Researcher: A tryptophan on a strand, surrounded by loops rich in proline and glycine, marks this site on a catechol 2,3-dioxygenase-like lactoylglutathione lyase family enzyme.

The target sequence is: MFSTGFSGFSVDDVGAARRFYADVLGLRVEGEQMLRVTLGPGRTVLIYPKGPAHVPASFTVLNLVADDVAAAVAELRSRGVEFETYEGTPMQVDDDGVFRGGPDPDPGGSGPEIAWFTDPAGNVLSVIGDDL

The starting minibinder, 89 residues long, is: HLSPEERERRMREETYEYGREAFQDILERAEKKAEEDPEKREEYEKLIAFIKIFQDWLKKNRYSYEAAKLRQLVDPMIFLIQITLWRLQ

Structure prediction before any mutation:
């Protein structure tokens, strides 16, 4: 029936997206007008331009797995990434900027370690400590 | 033809109903699992309490944000709660 698959999402400015995903996030990115992001064998994401017609997804479009979420968050902050603080919500982050699983946080408890940010197009991404 | 203000109000209401329904569905599934699995009852009860905090926050804050921002807050909350329930099973 099917041989393989890939996922994708839009951005408004593909040049800005290319710089962000390649230079800021440090991901393997190929292409100019259509970006192929390679996350591992058989793990690709297509990023394509929609210009002003782009509407950012409200859901997380890409979860980036890190062995040490706090270290990854700190590194991305040093590169200019701003993480969602969720101030005024029950989603309180710790001093590292990481959400650690609930209103009574217990690292390694029932929820994952996770932190959210946006790309230049307003799409939501995460750094998450579990490859689920 | 709706005014921009009327469109925004409707989108906030749609986002509220979306979040309310999602939180309630996950809550009910977690409550059922807590009854079915005594060995993990305490962990399910922590998740249930957490979901109830999100339900209360959403009810109080459905007009505190523009509709697009409210959706971007609610969707990660739903994702987190779903993943937590999934990992317990």
């Amino acid at each position: 029936m099917f041989s393989t698959g890939f996922s994708g999402f839009s951005v408004d400015d593909v040049g800005a997206a290319r710089r962000f995903y390649a230079d800021v996030l440090g991901l393997r990115v190929e292409g100019e007008q259509m970006l192929r992001v390679t996350l591992g064998p058989g793990r690709t994401v297509l990023i394509y331009p929609k210009g002003p017609a782009h509407v950012p997804a409200s859901f997380t479009v890409l979860n980036l797995v890190a062995d040490d979420v706090a270290a990854a968050v700190a590194e991305l902050r040093s590169r200019g990434v701003e993480f969602e603080t969720y101030e005024g919500t029950p989603m309180q982050v710790d001093d590292d900027g990481v959400f650690r699983g609930g209103p009574d946080p217990d690292p390694g408890g029932s929820g994952p370690e996770i932190a959210w940010f946006t790309d230049p197009a307003g799409n939501v991404l995460s750094v998450i400590g579990d490859d689920l | 033809h709706l005014s921009p203000e009327e469109r925004e109000r409707r989108m906030r209401e749609e986002t509220y109903e979306y979040g309310r329904e999602a939180f309630q569905d996950i809550l009910e599934r977690a409550e059922k699992k807590a009854e079915e699995d005594p060995e993990k009852r305490e962990e399910y009860e922590k998740l249930i309490a957490f979901i109830k905090i999100f339900q209360d926050w959403l009810k109080k804050n459905r007009y505190s944000y523009e509709a697009a921002k409210l959706r971007q807050l609610v969707d990660p909350m739903i994702f987190l709660i779903q993943i937590t329930l999934w990992r317990l099973q």

How do they meet?

Modeller: Binder helix 3 runs across the target's Ser58, Tyr86, Trp116 and Pro112, while helix 2 covers the target loop around Pro90. Every structure and binding effect here is computed, not measured.

Researcher: The first round puts p.Glu43Gln and p.Ile53Phe into binder helix 2. What happens?

Modeller: The pair is predicted to be neutral. Position 43 only grazes the target's Ser110, charged or not. The larger Phe53 keeps target Pro90 and reaches Pro105, with no evident benefit. The starting design stays.

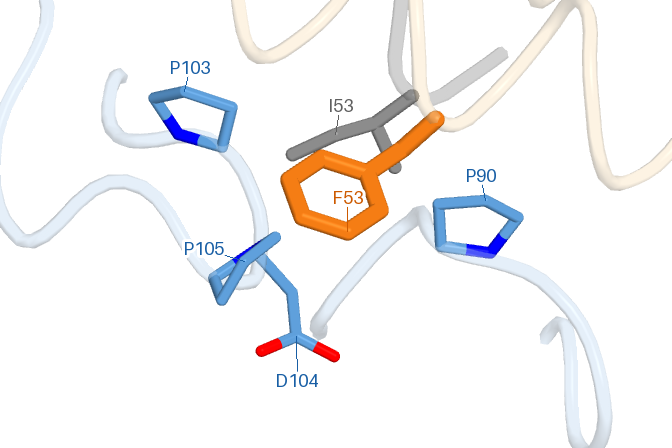
The p.Ile53Phe mutation, with the old side chain gray, the new one orange, and target residues including Pro90 and Pro105 blue. The close-ups each come from a single predicted structure, whose polar contacts are dashed; the text follows the consensus of the predictions, so the two can differ.

Researcher: What about p.Phe50Tyr in helix 2 with p.Lys69Arg in helix 3?

Modeller: Predicted binding is stronger, making this the best design so far. Tyr50 still lies against target Phe99, and its hydroxyl adds a hydrogen bond to the backbone of target Pro90. Arg69 forms a salt bridge with target Glu84, which lysine hardly reaches. Either could account for the gain, and both carry forward.

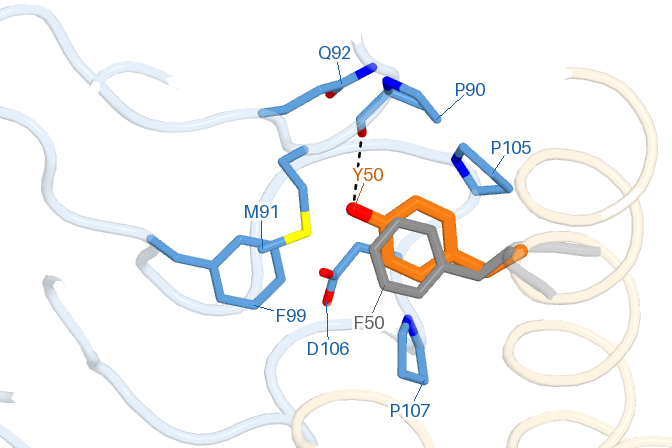
The p.Phe50Tyr mutation beside target Pro90, Met91 and Phe99.

Researcher: On that design, what do p.Tyr50Ile, p.Phe54Ile, p.Arg69Phe and p.Arg71Lys do?

Modeller: They are predicted to be harmful and are dropped. Ile50 cannot make the hydrogen bond, Ile54 loses target Met91, and Phe69 gives up the salt bridge. Lys71 stays against target Ser58. With several losses at once, none can be singled out.

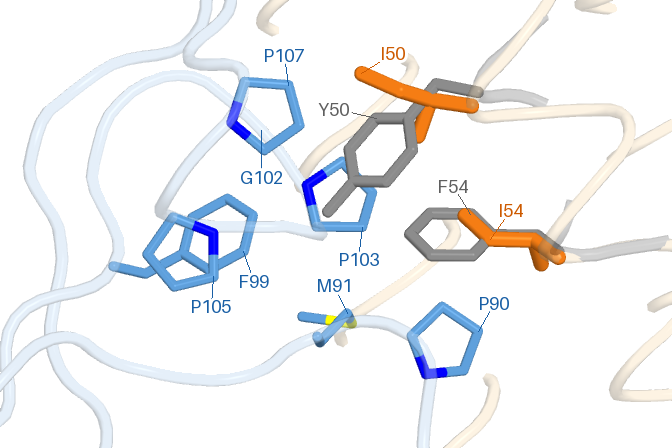
The p.Tyr50Ile and p.Phe54Ile mutations near target Pro90, Met91 and Pro103.

Researcher: And p.Met77Arg alone, in helix 3?

Modeller: That is predicted to be highly damaging, so methionine stays. Met77 nestles against the target's Thr89, Pro90 and Met91, whereas arginine keeps only Met91. The binder also loses the Tyr50 hydrogen bond and the contact between its Pro76 and target Tyr86. A long, charged side chain probably fits badly in this largely nonpolar patch and unsettles its neighbours.

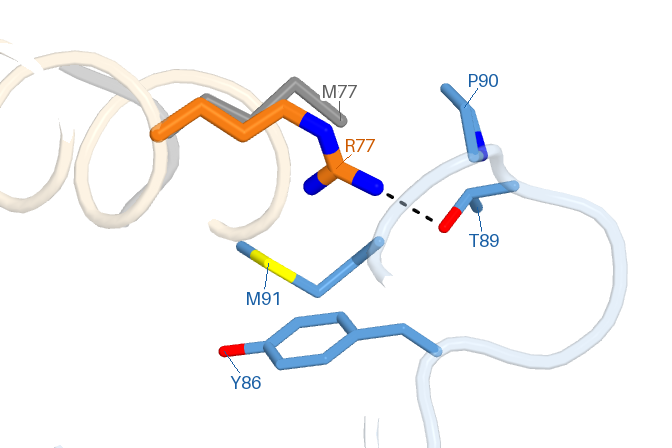
The p.Met77Arg mutation with target Tyr86, Thr89, Pro90 and Met91.

Researcher: How do p.Ile53Lys, p.Phe54Glu, p.Asp75Thr and p.Leu80Lys fare together?

Modeller: Predicted binding is much weaker, and the set is discarded. The binder shifts on the target. Lys53 still meets target Pro90, but Glu54 only skims Pro90 and Met91, Lys80 loses target Pro112, and Thr75 lacks aspartate's hydrogen bond to the backbone of target Phe59. Replacing three hydrophobic interface residues with charged ones is a plausible cause.

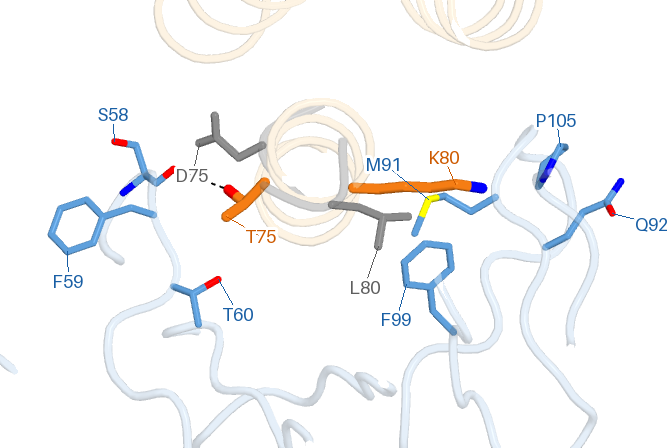
The p.Leu80Lys and p.Asp75Thr mutations with target Ser58, Phe59, Met91 and Phe99.

Researcher: What does p.Phe79Leu do in helix 3?

Modeller: It is predicted to be beneficial and joins the best design so far. Phe79 rests on the target's Ile114 and Ile128, while Leu79 merely brushes Thr60, Asn63 and Trp116. The contacts don't explain the gain, though a smaller side chain might let the helix settle more easily over the strands.

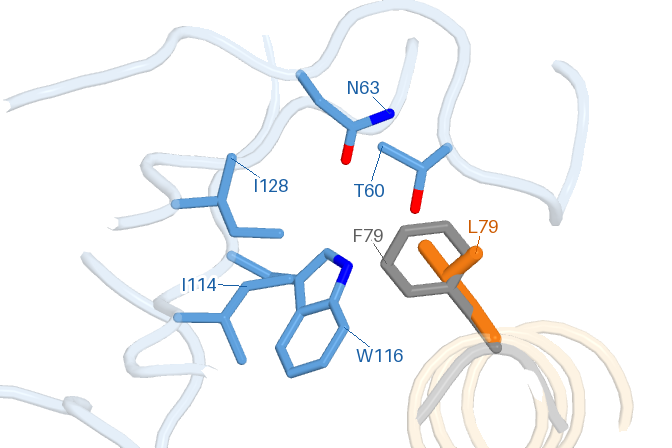
The p.Phe79Leu mutation among target Thr60, Asn63, Ile114, Trp116 and Ile128.

Researcher: The next round pairs p.Glu43Lys with p.Tyr50Phe. What is the effect?

Modeller: They are predicted to be harmless, but are not kept. Position 43 remains at the fringe, near target Ser110. Phe50 retains target Phe99 without the hydrogen bond to Pro90. That bond therefore looks dispensable, which hints that Arg69 matters more in the earlier gain.

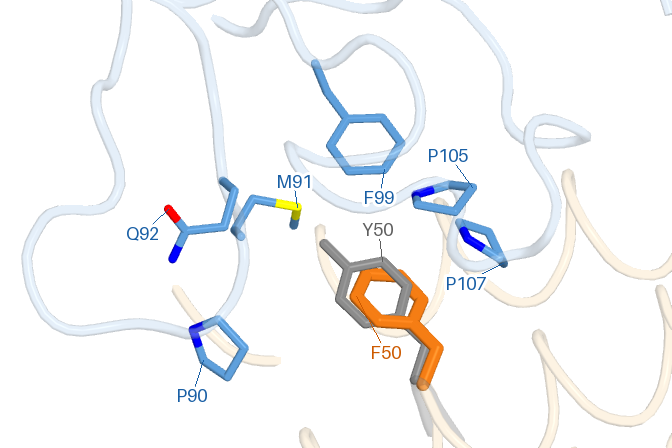
The p.Tyr50Phe mutation near target Pro90, Phe99 and Pro105.

Researcher: What of p.Leu73Val, p.Asp75Ser, p.Pro76Ala and p.Leu88Tyr, all along helix 3?

Modeller: Predicted binding is about the same, so the design stays as it is. Val73 keeps target Tyr86 but loses Thr89, while Ala76 adds target Met91. Ser75 hydrogen-bonds to the backbone of target Ser58, and Tyr88 meets target Ser110 as leucine does. Small gains and losses may cancel.

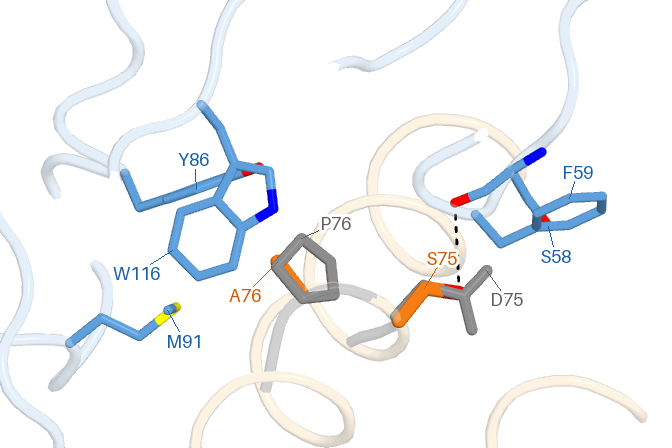
The p.Pro76Ala and p.Asp75Ser mutations with target Ser58, Tyr86, Met91 and Trp116.

Researcher: And p.Tyr50Glu with p.Arg87Phe?

Modeller: The predicted effect is negative, and neither is retained. Glu50 leaves the target's Pro90 and Phe99 for hydrogen bonds with Ser110. Near the end of helix 3, Phe87 leans on target Leu132, but cannot replace arginine's salt bridge to Asp130 or its hydrogen bonds to the backbone of Ser110 and Gly111. The new contacts apparently fail to compensate.

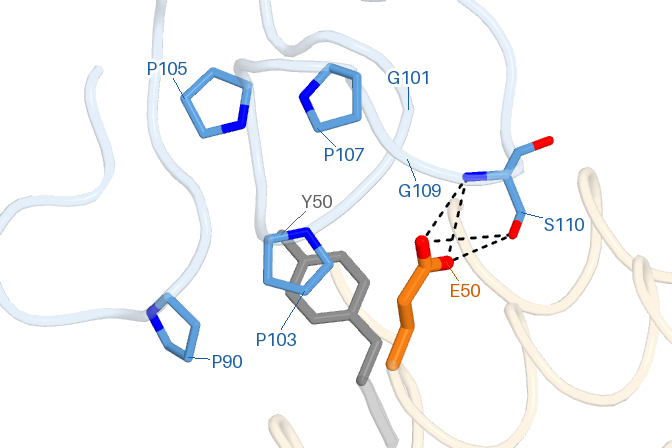
The p.Tyr50Glu mutation with target Pro90, Pro103, Gly109 and Ser110.

Researcher: What follows from p.Leu47Gln, p.Arg71Lys, p.Asp75Ala and p.Leu88Val?

Modeller: The set is predicted to be strongly deleterious and is left behind. Ala75 has no polar side chain to bond with the target's Ser58 and Phe59, although Lys71 gains a hydrogen bond to the backbone of target Pro56. Gln47 and Val88 scarcely reach target Ser110. Lost polar contacts at 75 may contribute, but that change is not isolated.

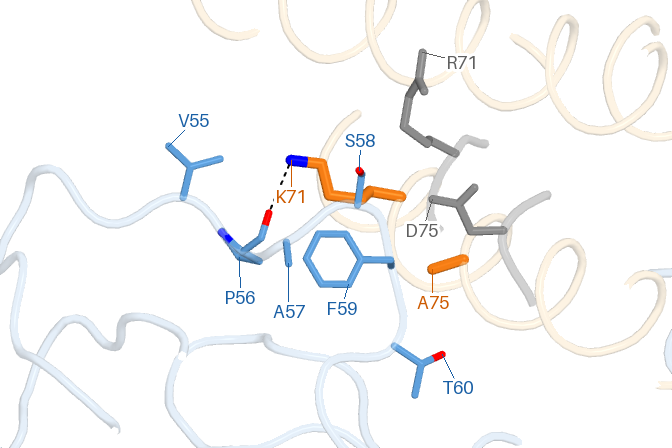
The p.Asp75Ala and p.Arg71Lys mutations beside target Pro56, Ser58 and Phe59.

Researcher: How about p.Met11Glu and p.Arg20Met in helix 1, plus p.Pro76Ile and p.Leu79Phe?

Modeller: They are predicted to be tolerated, without displacing the best design so far. Neither helix 1 position makes lasting contact with the target. Ile76 adds target Met91, Phe79 lightly touches the strands, and binder Arg87 loses its salt bridge. Since leucine is favored at 79 when changed alone, another mutation may offset phenylalanine's return.

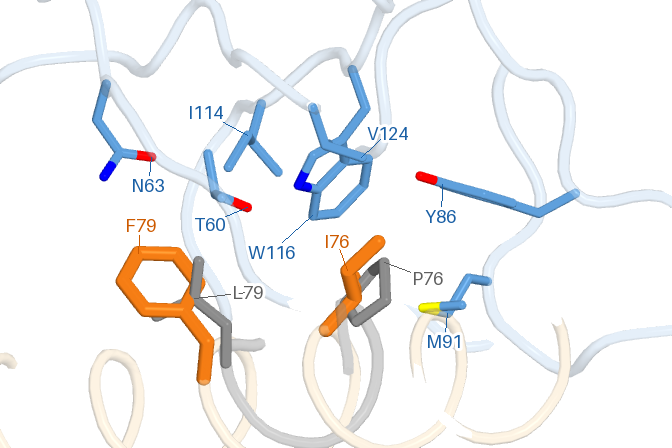
The p.Pro76Ile and p.Leu79Phe mutations near target Tyr86, Met91, Ile114 and Trp116.

Researcher: What do p.Ile53Val and p.Leu88Val change?

Modeller: The predicted effect is negligible, and neither carries forward. Val53 holds on to target Pro90 while losing Pro105, and Val88 draws back from target Ser110. The extra reach of the longer side chains seems to matter little.

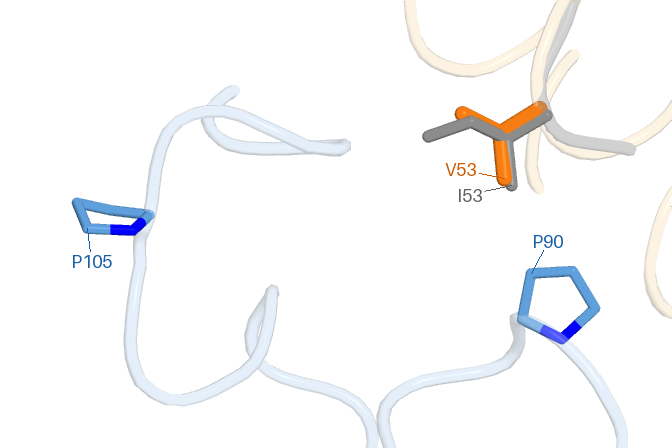
The p.Ile53Val mutation beside target Pro90 and Pro105.

Researcher: And the round with p.Arg71Tyr and p.Asp75Asn?

Modeller: Predicted binding is weaker, so both are dropped. Tyr71 still lies against target Ser58, and Asn75 still hydrogen-bonds to it, but the bond to the backbone of target Phe59 disappears. The tolerated Ser75 also lacks that bond and the negative charge, so the cause may instead be asparagine's fit or the change at 71.

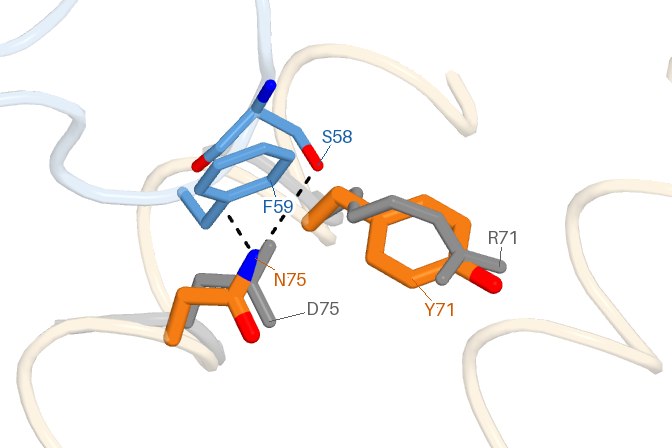
The p.Asp75Asn and p.Arg71Tyr mutations with target Ser58 and Phe59.

Researcher: What happens with p.Arg71Gln and p.Thr84Gln?

Modeller: The predicted effect is strongly negative, and the pair is rejected. Gln71 keeps target Ser58. Compact Thr84 sits against the target's Ser110 and Gly111, whereas the longer Gln84 meets Gly102 and Pro103. Nearby, binder Arg87 switches from target Asp130 to Asp131, and binder Leu88 loses its contact. Glutamine may disturb how this end of the helix fits the loop.

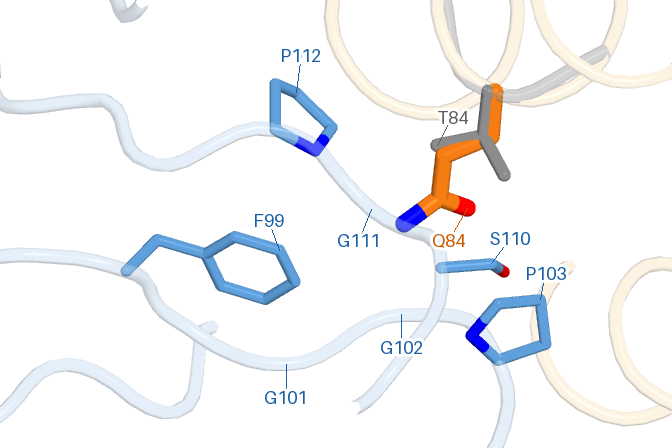
The p.Thr84Gln mutation among target Gly102, Pro103, Ser110 and Gly111.

Researcher: How does the design respond to p.Lys46Tyr, p.Arg71Leu, p.Pro76Leu and p.Arg87Gln?

Modeller: These are predicted to be very harmful, and none is kept. Tyr46 gains target Gly108, and Leu71 and Leu76 retain their predecessors' partners. Gln87 touches target Leu132 but forfeits arginine's salt bridge and hydrogen bonds, while binder Leu73 loses target Tyr86. The damage could come from several places.

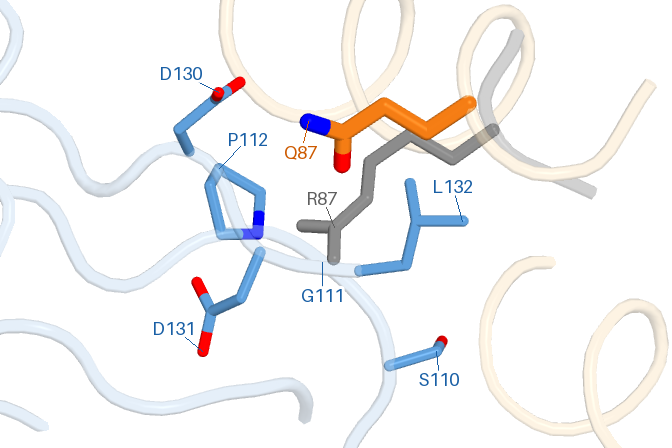
The p.Arg87Gln mutation with target Ser110, Gly111, Asp130 and Leu132.

Researcher: What about p.Phe54Met, p.Leu73Ile, p.Pro76Ser and p.Gln82Glu?

Modeller: The combination is predicted to be advantageous, and all four are kept. Ser76 preserves proline's contacts with the target's Tyr86 and Trp116, adds Met91, and hydrogen-bonds to Tyr86, as binder Gln72 now does too. Met54 stays on target Pro90, Ile73 stays on target Tyr86, and Glu82 has no stable partner on the target. Tyrosine offers both a ring and a hydroxyl, so the new polar partners plausibly help, though no mutation is isolated.

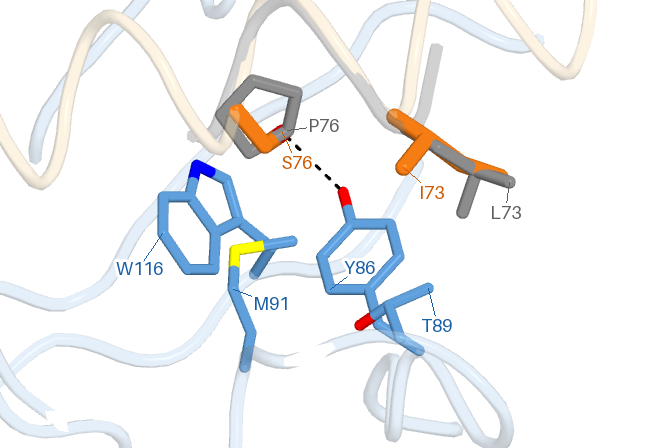
The p.Pro76Ser and p.Leu73Ile mutations with target Tyr86, Met91 and Trp116.

Researcher: Which design is best overall?

Modeller: That one, carrying p.Phe50Tyr, p.Phe54Met, p.Lys69Arg, p.Leu73Ile, p.Pro76Ser, p.Phe79Leu and p.Gln82Glu. Its predicted binding is much stronger than the starting design's, and its interface is modelled with confidence.

Its sequence is: HLSPEERERRMREETYEYGREAFQDILERAEKKAEEDPEKREEYEKLIAYIKIMQDWLKKNRYSYEAARLRQIVDSMILLIEITLWRLQ

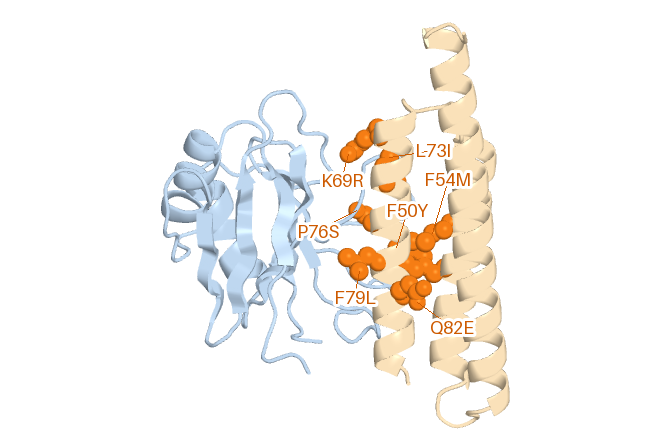
The whole final complex, with the target pale blue, the binder pale orange, and side chains that differ from the start as orange spheres.

Researcher: So what does this target want from a binder?

Modeller: The predictions favor hydrophobic cover for the target's Pro90 and Met91, supplied by binder Ile53, Met54, Trp57, Met77 and Leu80, with an aromatic ring at 50. The evidence is most direct for methionine over arginine at 77 and, over the strands, leucine over phenylalanine at 79.

Around that core, they favor matched polar partners: binder Arg69 for target Glu84, Gln72 and Ser76 for target Tyr86, Asp75 for target Ser58, and Arg87 for target Asp130 and the Gly111 backbone. Compact Thr84 appears to suit the neighbouring loop. These preferences rest on contacts and combined mutations, so they are less certain. Arg71 also looks worth keeping, since every round replacing it fares worse, though it never changes alone.

The predictions argue against charges in the hydrophobic patch and, more tentatively, against alanine at 75, glutamine at 84 and replacing Arg87.